Interviewer: Our target is Ribonuclease P protein component 2 from Halobacteria, possibly just one domain of it, and the binder is a 64-residue minibinder.
The target sequence is: MKHLPKHLQPRYRYLAVEFTLAHERSVTREEFQKACWVSARQLLGDTGSANCGLQVVKFTFNNEHGKAIVRVRRNTESKARAAIACIAKISDTPAFIFIRGTSGTVRSCEEKYLHGPSL
The starting design is: QEKFLIEFAKNLAENVKEYPEEYGSPKLKKMLKEVRKQFRAYIKEFDKEFLKEFIKLFKEILDQ

Here is the predicted structure of the unmutated complex.
């Protein structure tokens, strides 16, 4: 069974992302993840976007406001931040994207960045 | 509403400034111009001074 030694496991960074929709509608985790992948492909190309390993690992949505934690590979944080920040819409709805911070764990990311109003 | 949009523009600037220029500077500029275009129409209903400030922040980003 595949259980890689700790030094061979990929290292990840976690991005705290909030967004507000410009119009009333609901947004699913899948729609947000697609928006991230589309933007990453546009900015970084097919190979660059694949190297990010971008995955939405936490997602909540309430009243036009979304909160997410996006996991990316450690060496791609700066690239992924730029790509996510450049999202102009989710599906067909304009969205204001905020990246509140980054961390090495999901828990730290939630605690530090996803319940404060601003930096 | 103005504070929200200023915060948005500052957050955008912070998250793109460390992007490696050799990797995709022309592509980044193109995407930022599209973001600006998308939101300019949305912002037109706001104060004229706010629109000028928003565009100024985008110029600073694009000139990086």
């Amino acid at each position: 069974m595949k259980h890689l030694p700790k030094h061979l496991q990929p290292r990840y960074r976690y991005l705290a992302v909030e967004f507000t929709l410009a119009h009333e509608r609901s947004v699913t985790r899948e729609e947000f993840q697609k928006a991230c992948w589309v933007s990453a492909r546009q900015l970084l190309g097919d190979t660059g976007s694949a190297n990010c390993g971008l995955q939405v690992v936490k997602f909540t949505f309430n009243n036009e406001h979304g909160k997410a934690i996006v996991r990316v590979r450690r060496n791609t944080e700066s690239k992924a931040r730029a790509a996510i920040a450049c999202i102009a819409k989710i599906s067909d709805t304009p969205a204001f994207i905020f990246i509140r911070g980054t961390s090495g764990t999901v828990r730290s990311c939630e605690e530090k960045y996803l319940h404060g109003p601003s930096l | 509403q103005e504070k929200f949009l200023i915060e948005f523009a500052k957050n955008l600037a912070e998250n793109v400034k460390e992007y490696p220029e050799e990797y995709g500077s022309p592509k980044l500029k193109k995407m930022l111009k599209e973001v600006r275009k998308q939101f300019r129409a949305y912002i037109k209903e706001f104060d004229k001074e706010f629109l000028k400030e928003f565009i100024k922040l985008f110029k600073e980003i694009l000139d990086q």
How does that design sit?

Designer: In the model, two binder helices lie across the target. Helix 1 puts F4, L5 and F8 against target strand residues F96, I97 and F98. Further along, N15 hydrogen-bonds to target R81, and Y19 nestles among L43, L44, K79 and A82. Helix 2 brings M31 to S39, Q42, L43 and C86, V35 to C86, and F39 and Y42 to F96. The structures are computed, and so is every verdict of tighter or looser binding; no measurement has confirmed either.

Interviewer: Take a mutant with four edits: E to A at position 7, V to L at 16, Y to H at 19 and M to Q at 31. In which direction do they push binding?

Designer: Sharply downward, by prediction. In the best design so far, which is still the start, E7 pairs its charge with target R100, V16 touches A82, and Y19 and M31 fill greasy parts of the site. With the edits, the model finds no placement it can trust, so there are no new contacts to read. One plausible factor is M31: glutamine puts a polar group where methionine met L43 and C86. Four edits moved together, though, so none can be singled out. The start stays.

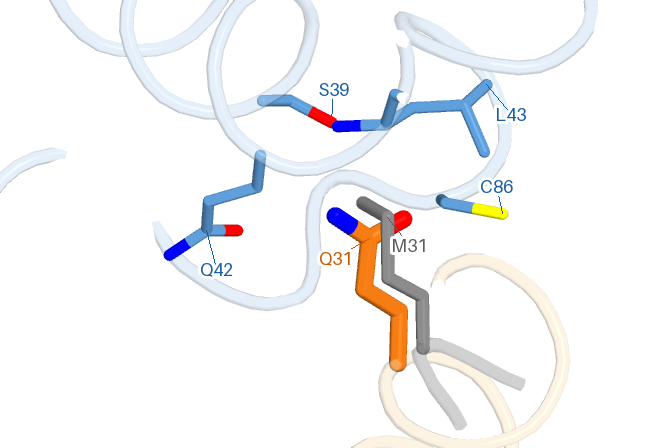
M to Q at position 31, laid onto the earlier design's pose near target S39, Q42, L43 and C86, with the old side chain gray, the new one orange and the target blue. Only one of the repeated predictions is pictured each time, with dashes for its possible hydrogen bonds; the text counts only contacts that most of the models share.

Interviewer: Next, E to Q at position 7, F to D at 8, L to F at 28 and L to W at 32. Will the target be bound less tightly?

Designer: Yes, far less tightly, according to the prediction. Before the edits, F8 lies against target F96, I97 and F98, E7 holds its salt bridge to R100, L28 touches L43 and L32 touches C86. Afterwards the model can't place the binder reliably. I suspect the aspartate, since it sets a negative charge among greasy target side chains. The other three edits may share the blame. We keep the start.

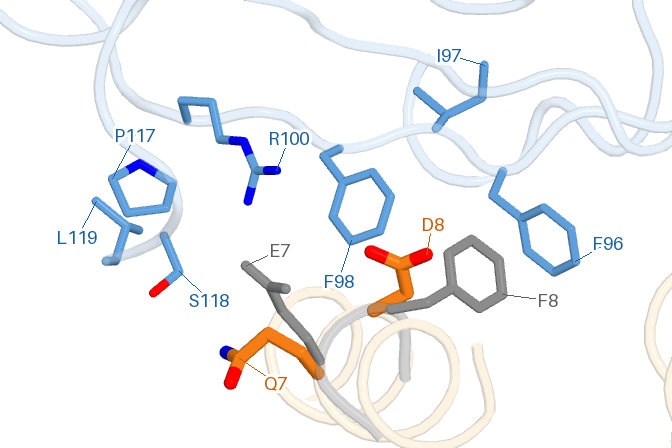
F to D at position 8 and E to Q at position 7, laid onto the earlier design's pose near target F96, I97, F98, R100, P117, S118 and L119.

Interviewer: Now a pair of neighbors: N to A at position 15 and V to A at 16. Tighter, looser or same binding?

Designer: Looser, and by a wide margin in the prediction. N15 hydrogen-bonds to target R81 and rests on I99, while V16 covers A82. No dependable pose survives the edits. Alanine's side chain can't form a hydrogen bond, so losing the link to R81 probably hurts, but V16 is trimmed in the same mutant and the two effects can't be separated. The start remains the best design so far.

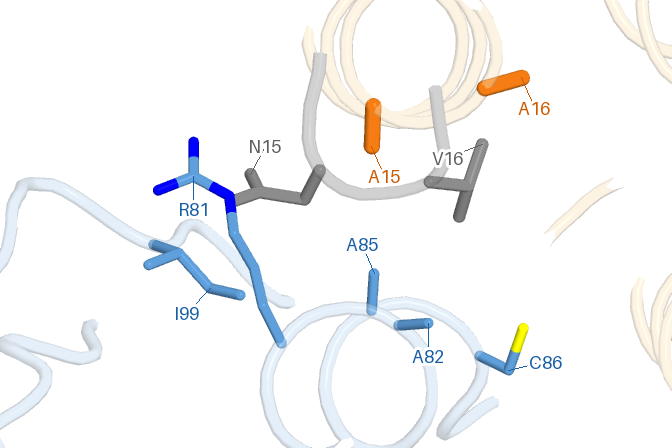
N to A at position 15 and V to A at position 16, near target R81, A82, A85, C86 and I99.

Interviewer: Y to W at position 19, with V to A at 35. In the computational model, does that tighten or loosen the complex?

Designer: It loosens the complex, plainly though not drastically. Y19 sits among target L43, L44, K79 and A82, and V35 touches C86. The mutant has no trustworthy pose to compare. Tryptophan is bulkier than tyrosine, so it may not fit that crowded spot, but the shrunken residue at 35 could matter as well. The start is kept.

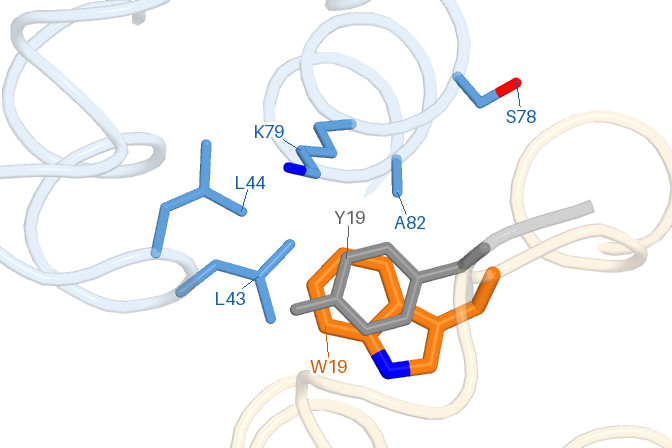
Y to W at position 19, near target L43, L44, S78, K79 and A82.

Interviewer: F to Y at position 4 and L to Y at 28. In which direction do they push binding?

Designer: Strongly downward, as predicted. F4 lies on target T20, F96 and F98, and L28 on L43. With both edits, the model no longer settles on a believable arrangement. Tyrosine adds a polar hydroxyl at each greasy contact, which may be poorly tolerated. Which position matters more is unknown. The start still stands.

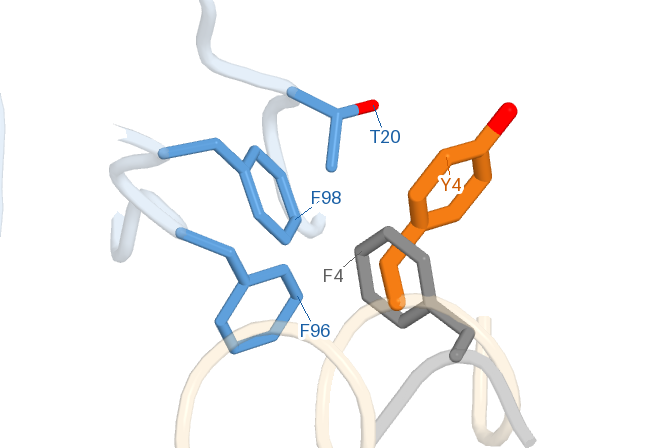
F to Y at position 4, near target T20, F96 and F98.

Interviewer: V to I at position 35 and F to L at 46. Will the target be bound less tightly?

Designer: No, more tightly, the model predicts. V35 touches only target C86; I35 touches C86 and also A88. Isoleucine is slightly larger, which probably helps it cover both. Position 46 has no steady target contact before or after, so the contacts can't say what that edit contributes. Elsewhere, E18 gains a salt bridge with R81 and F39 reaches P94. Both edits are carried forward in a new best design.

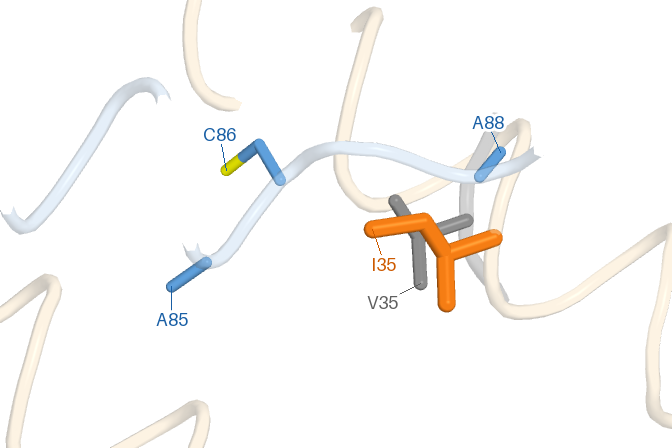
V to I at position 35, near target A85, C86 and A88.

Interviewer: On that design, E to D at position 7 and Q to K at 38. What's the verdict: tighter, looser or same?

Designer: Looser, by a plain margin in the prediction. The side chain of Q38 hydrogen-bonds to the backbone of target A88 and also touches K89 and P94. K38 instead brings its positive charge close to K89, also positive, and the two probably repel. Meanwhile D7 keeps only a faint contact with F98 and loses the salt bridge to R100, so the blame may be shared. Neither edit is kept.

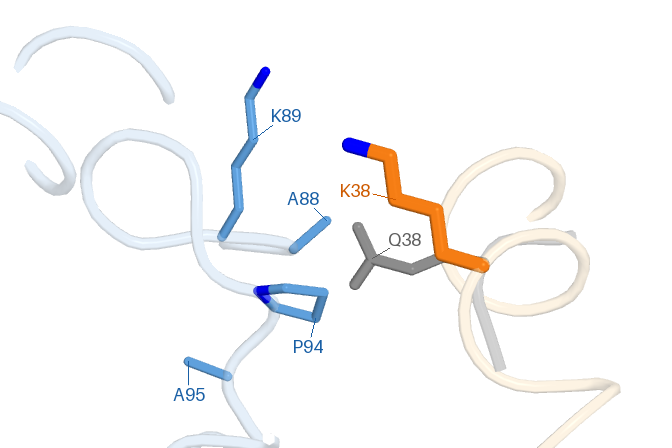
Q to K at position 38, near target A88, K89, P94 and A95.

Interviewer: The same position again: Q to N at 38, with L to I at 32. Does the modelled complex tighten or loosen?

Designer: Neither; predicted binding is about the same. N38 only grazes A88 and K89 and loses the hydrogen bond, perhaps because asparagine is shorter than glutamine. I32 likewise has a weaker hold on C86. In exchange, F8 gains I97 and N15 gains a contact with R81, but whether those gains balance the losses is unclear. With no improvement, the best design so far is unchanged.

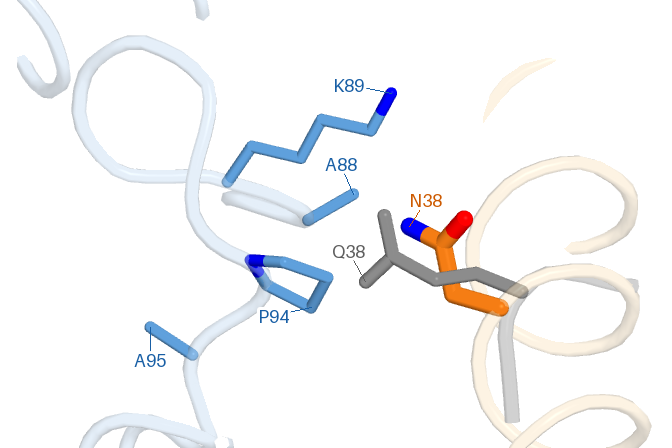
Q to N at position 38, near target A88, K89, P94 and A95.

Interviewer: L to F at position 5 and F to L at 8. In which direction do they push binding?

Designer: Upward, by prediction. F5 stays on target F96, as L5 did, while L8 covers F96, I97 and F98, where F8 covered F96 and F98. Both new side chains are greasy, so they suit this greasy strand, and the pair may simply fit it better in swapped order. Some contacts disappear elsewhere: F4 with T20, L32 with C86 and I35 with A88. The pair is carried forward as the new best.

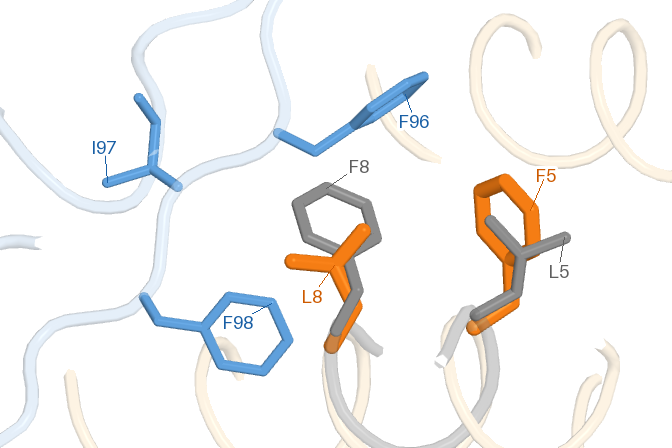
F to L at position 8 and L to F at position 5, near target F96, I97 and F98.

Interviewer: Y to A at position 42, with E to K at 34. Is the target bound less tightly?

Designer: Yes, the prediction is plainly less tight. Y42 spreads over target A22, H23, P94 and F96; A42 keeps just a light touch on F96. Alanine is far smaller, so lost coverage is a likely cause. Position 34 has no steady target contact either way, yet its charge flips, so it isn't cleared. F4 also loses F96 and F98. Both edits are dropped.

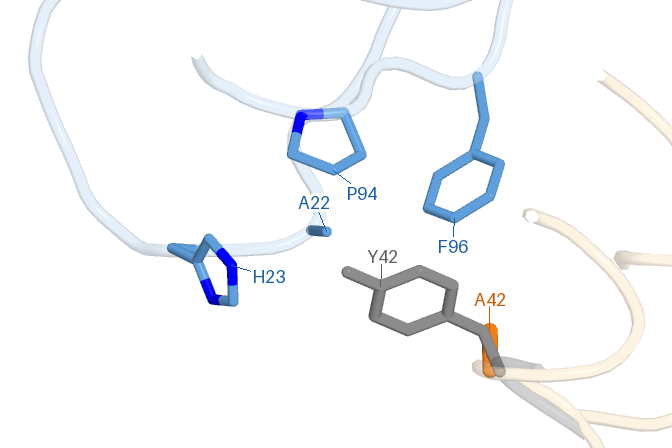
Y to A at position 42, near target A22, H23, P94 and F96.

Interviewer: V to L at position 16 and F to H at 39. Tighter, looser or same?

Designer: Much looser, as predicted. L16 still touches A82 and H39 still touches F96, but the whole pose shifts and Q38 loses its hydrogen bond to the backbone of A88. Histidine is more polar than phenylalanine, which may suit F96 less well. This mutant alone can't tell us which edit moves the pose. The best design so far stays.

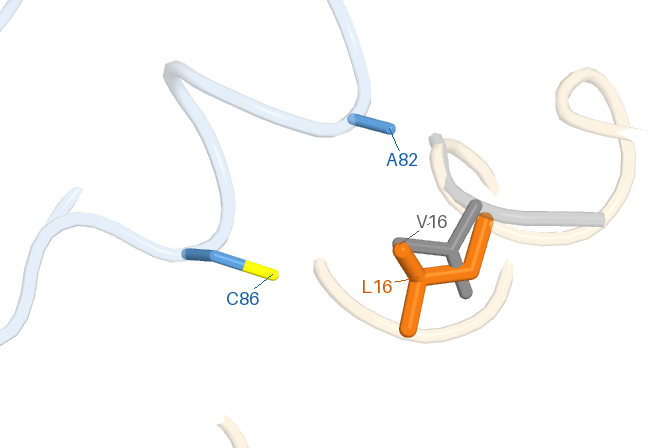
V to L at position 16, near target A82 and C86.

Interviewer: Now V to L at position 16, P to K at 20, Y to Q at 23 and Y to A at 42, all together. Does the modelled complex tighten or loosen?

Designer: It tightens. L16 keeps A82, and A42 keeps F96 while giving up A22, H23 and P94. K20 loses contact with K79, and Q23 only brushes it. E22 gains a hydrogen bond to S78, which may help, but the contacts don't really explain the improvement. Leucine at 16 and alanine at 42 each appeared in a weaker mutant, so company clearly matters. All four edits go into the new best design.

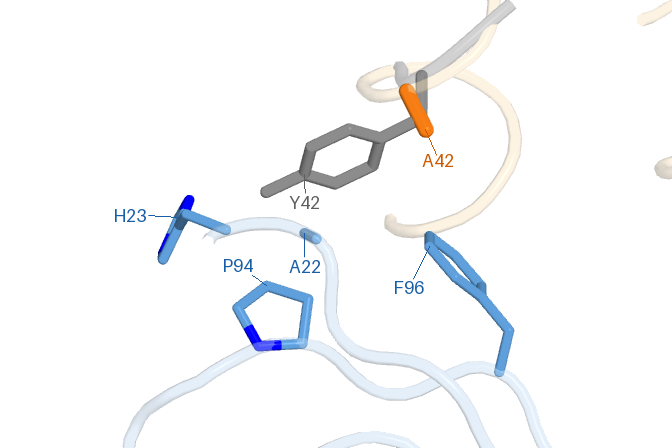
Y to A at position 42, near target A22, H23, P94 and F96.

Interviewer: E to D at position 18 and R to E at 40. In which direction do they push binding?

Designer: Nowhere, by prediction; it stays about level. E18 rests on target S78, whereas D18 forms a salt bridge with R81. Both residues are negative, which probably explains why the swap is tolerated. Position 40 has no steady target contact in either version. I35 regains A88 and Q38 its hydrogen bond, but A42 loses F96. The edits aren't adopted.

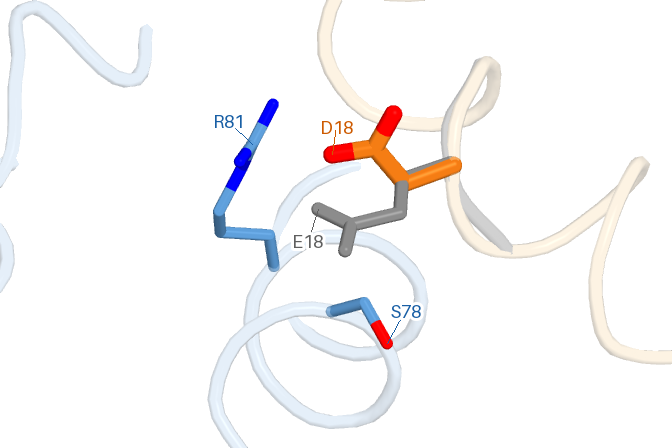
E to D at position 18, near target S78 and R81.

Interviewer: L to D at position 8, E to Q at 14, Q to E at 23 and L to Y at 28. Will the target be bound less tightly?

Designer: Yes, far less tightly in the prediction. L8 lies on F96 and F98 and L28 on L43, while E14 and Q23 make only slight contacts, with R81 and K79. The mutant has no pose worth reading. A charged aspartate facing two phenylalanines is a likely problem, though three other edits came with it. The best design so far holds.

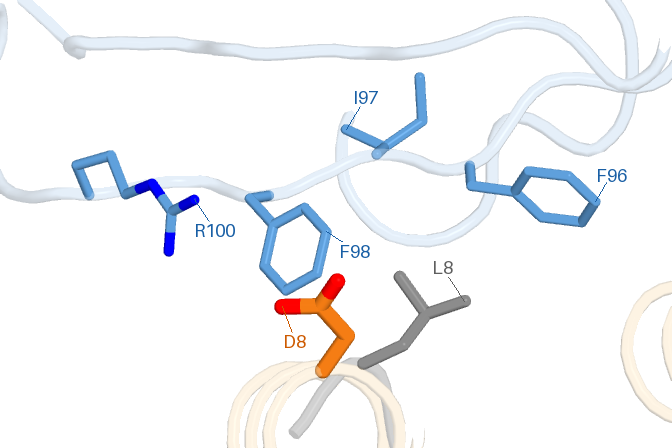
L to D at position 8, laid onto the earlier design's pose near target F96, I97, F98 and R100.

Interviewer: M to I at position 31 and A to L at 42. What's the verdict?

Designer: Looser, by a large predicted margin. M31 reaches target S39, Q42 and L43, and A42 touches F96. No reliable pose remains after the edits. Isoleucine is greasy too, but shorter than methionine, so it may not reach as far. The change at 42 could be equally responsible. Neither is kept.

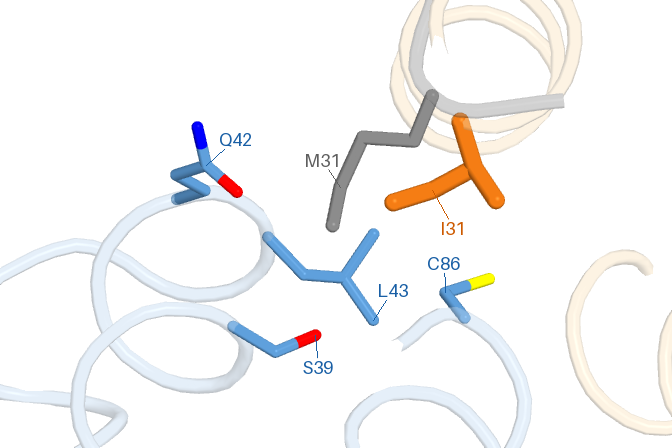
M to I at position 31, laid onto the earlier design's pose near target S39, Q42, L43 and C86.

Interviewer: L to H at position 16 and K to F at 27. Does the modelled complex tighten or loosen?

Designer: It loosens badly. L16 covers A82, and K27 lightly touches Q42 and L43. Again the model gives no placement to rely on. Histidine is more polar than leucine, a probable mismatch beside A82, but the edit at 27 may contribute. The best design so far is unchanged.

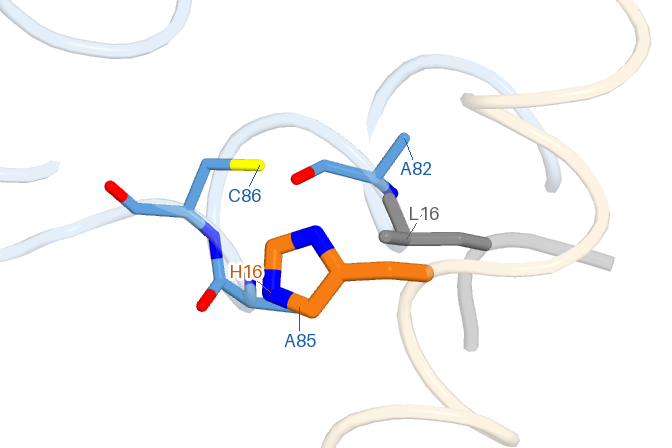
L to H at position 16, laid onto the earlier design's pose near target A82, A85 and C86.

Interviewer: So which design finishes on top?

Designer: The one that took in the edits at 16, 20, 23 and 42, on top of those at 5, 8, 35 and 46. It is predicted to bind far more tightly than the start, and its modelled interface is well defined.
The final design is: QEKFFIELAKNLAENLKEYKEEQGSPKLKKMLKEIRKQFRAAIKELDKEFLKEFIKLFKEILDQ

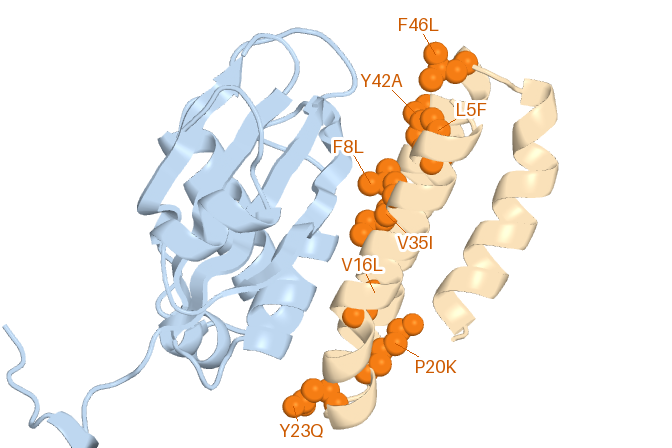
The whole final complex, with the target pale blue, the binder pale orange and the side chains that differ from the start as orange spheres.

Interviewer: What does this target want from a binder?

Designer: The predictions favor greasy side chains against strand residues F96 and F98: phenylalanine at 4 and 5, leucine at 8, phenylalanine at 39. Avoid aspartate at 8; both mutants carrying it fall far behind, though always with other edits. At the helical end, keep Y19, L28 and M31 around L43. Every replacement tried at those three sits in a losing mutant, never alone.

Leucine at 16 and isoleucine at 35 suit the small residues A82 and C86. For polar contacts, keep N15 for R81 and Q38 for A88, and avoid a positive charge at 38, near K89. A negative residue at 18 looks useful beside S78 and R81, whether glutamate or aspartate. Position 42 depends on its surroundings: alanine appears in both a weaker and a stronger mutant. These are leanings from bundled, computed comparisons, so testing the edits singly is the natural next step.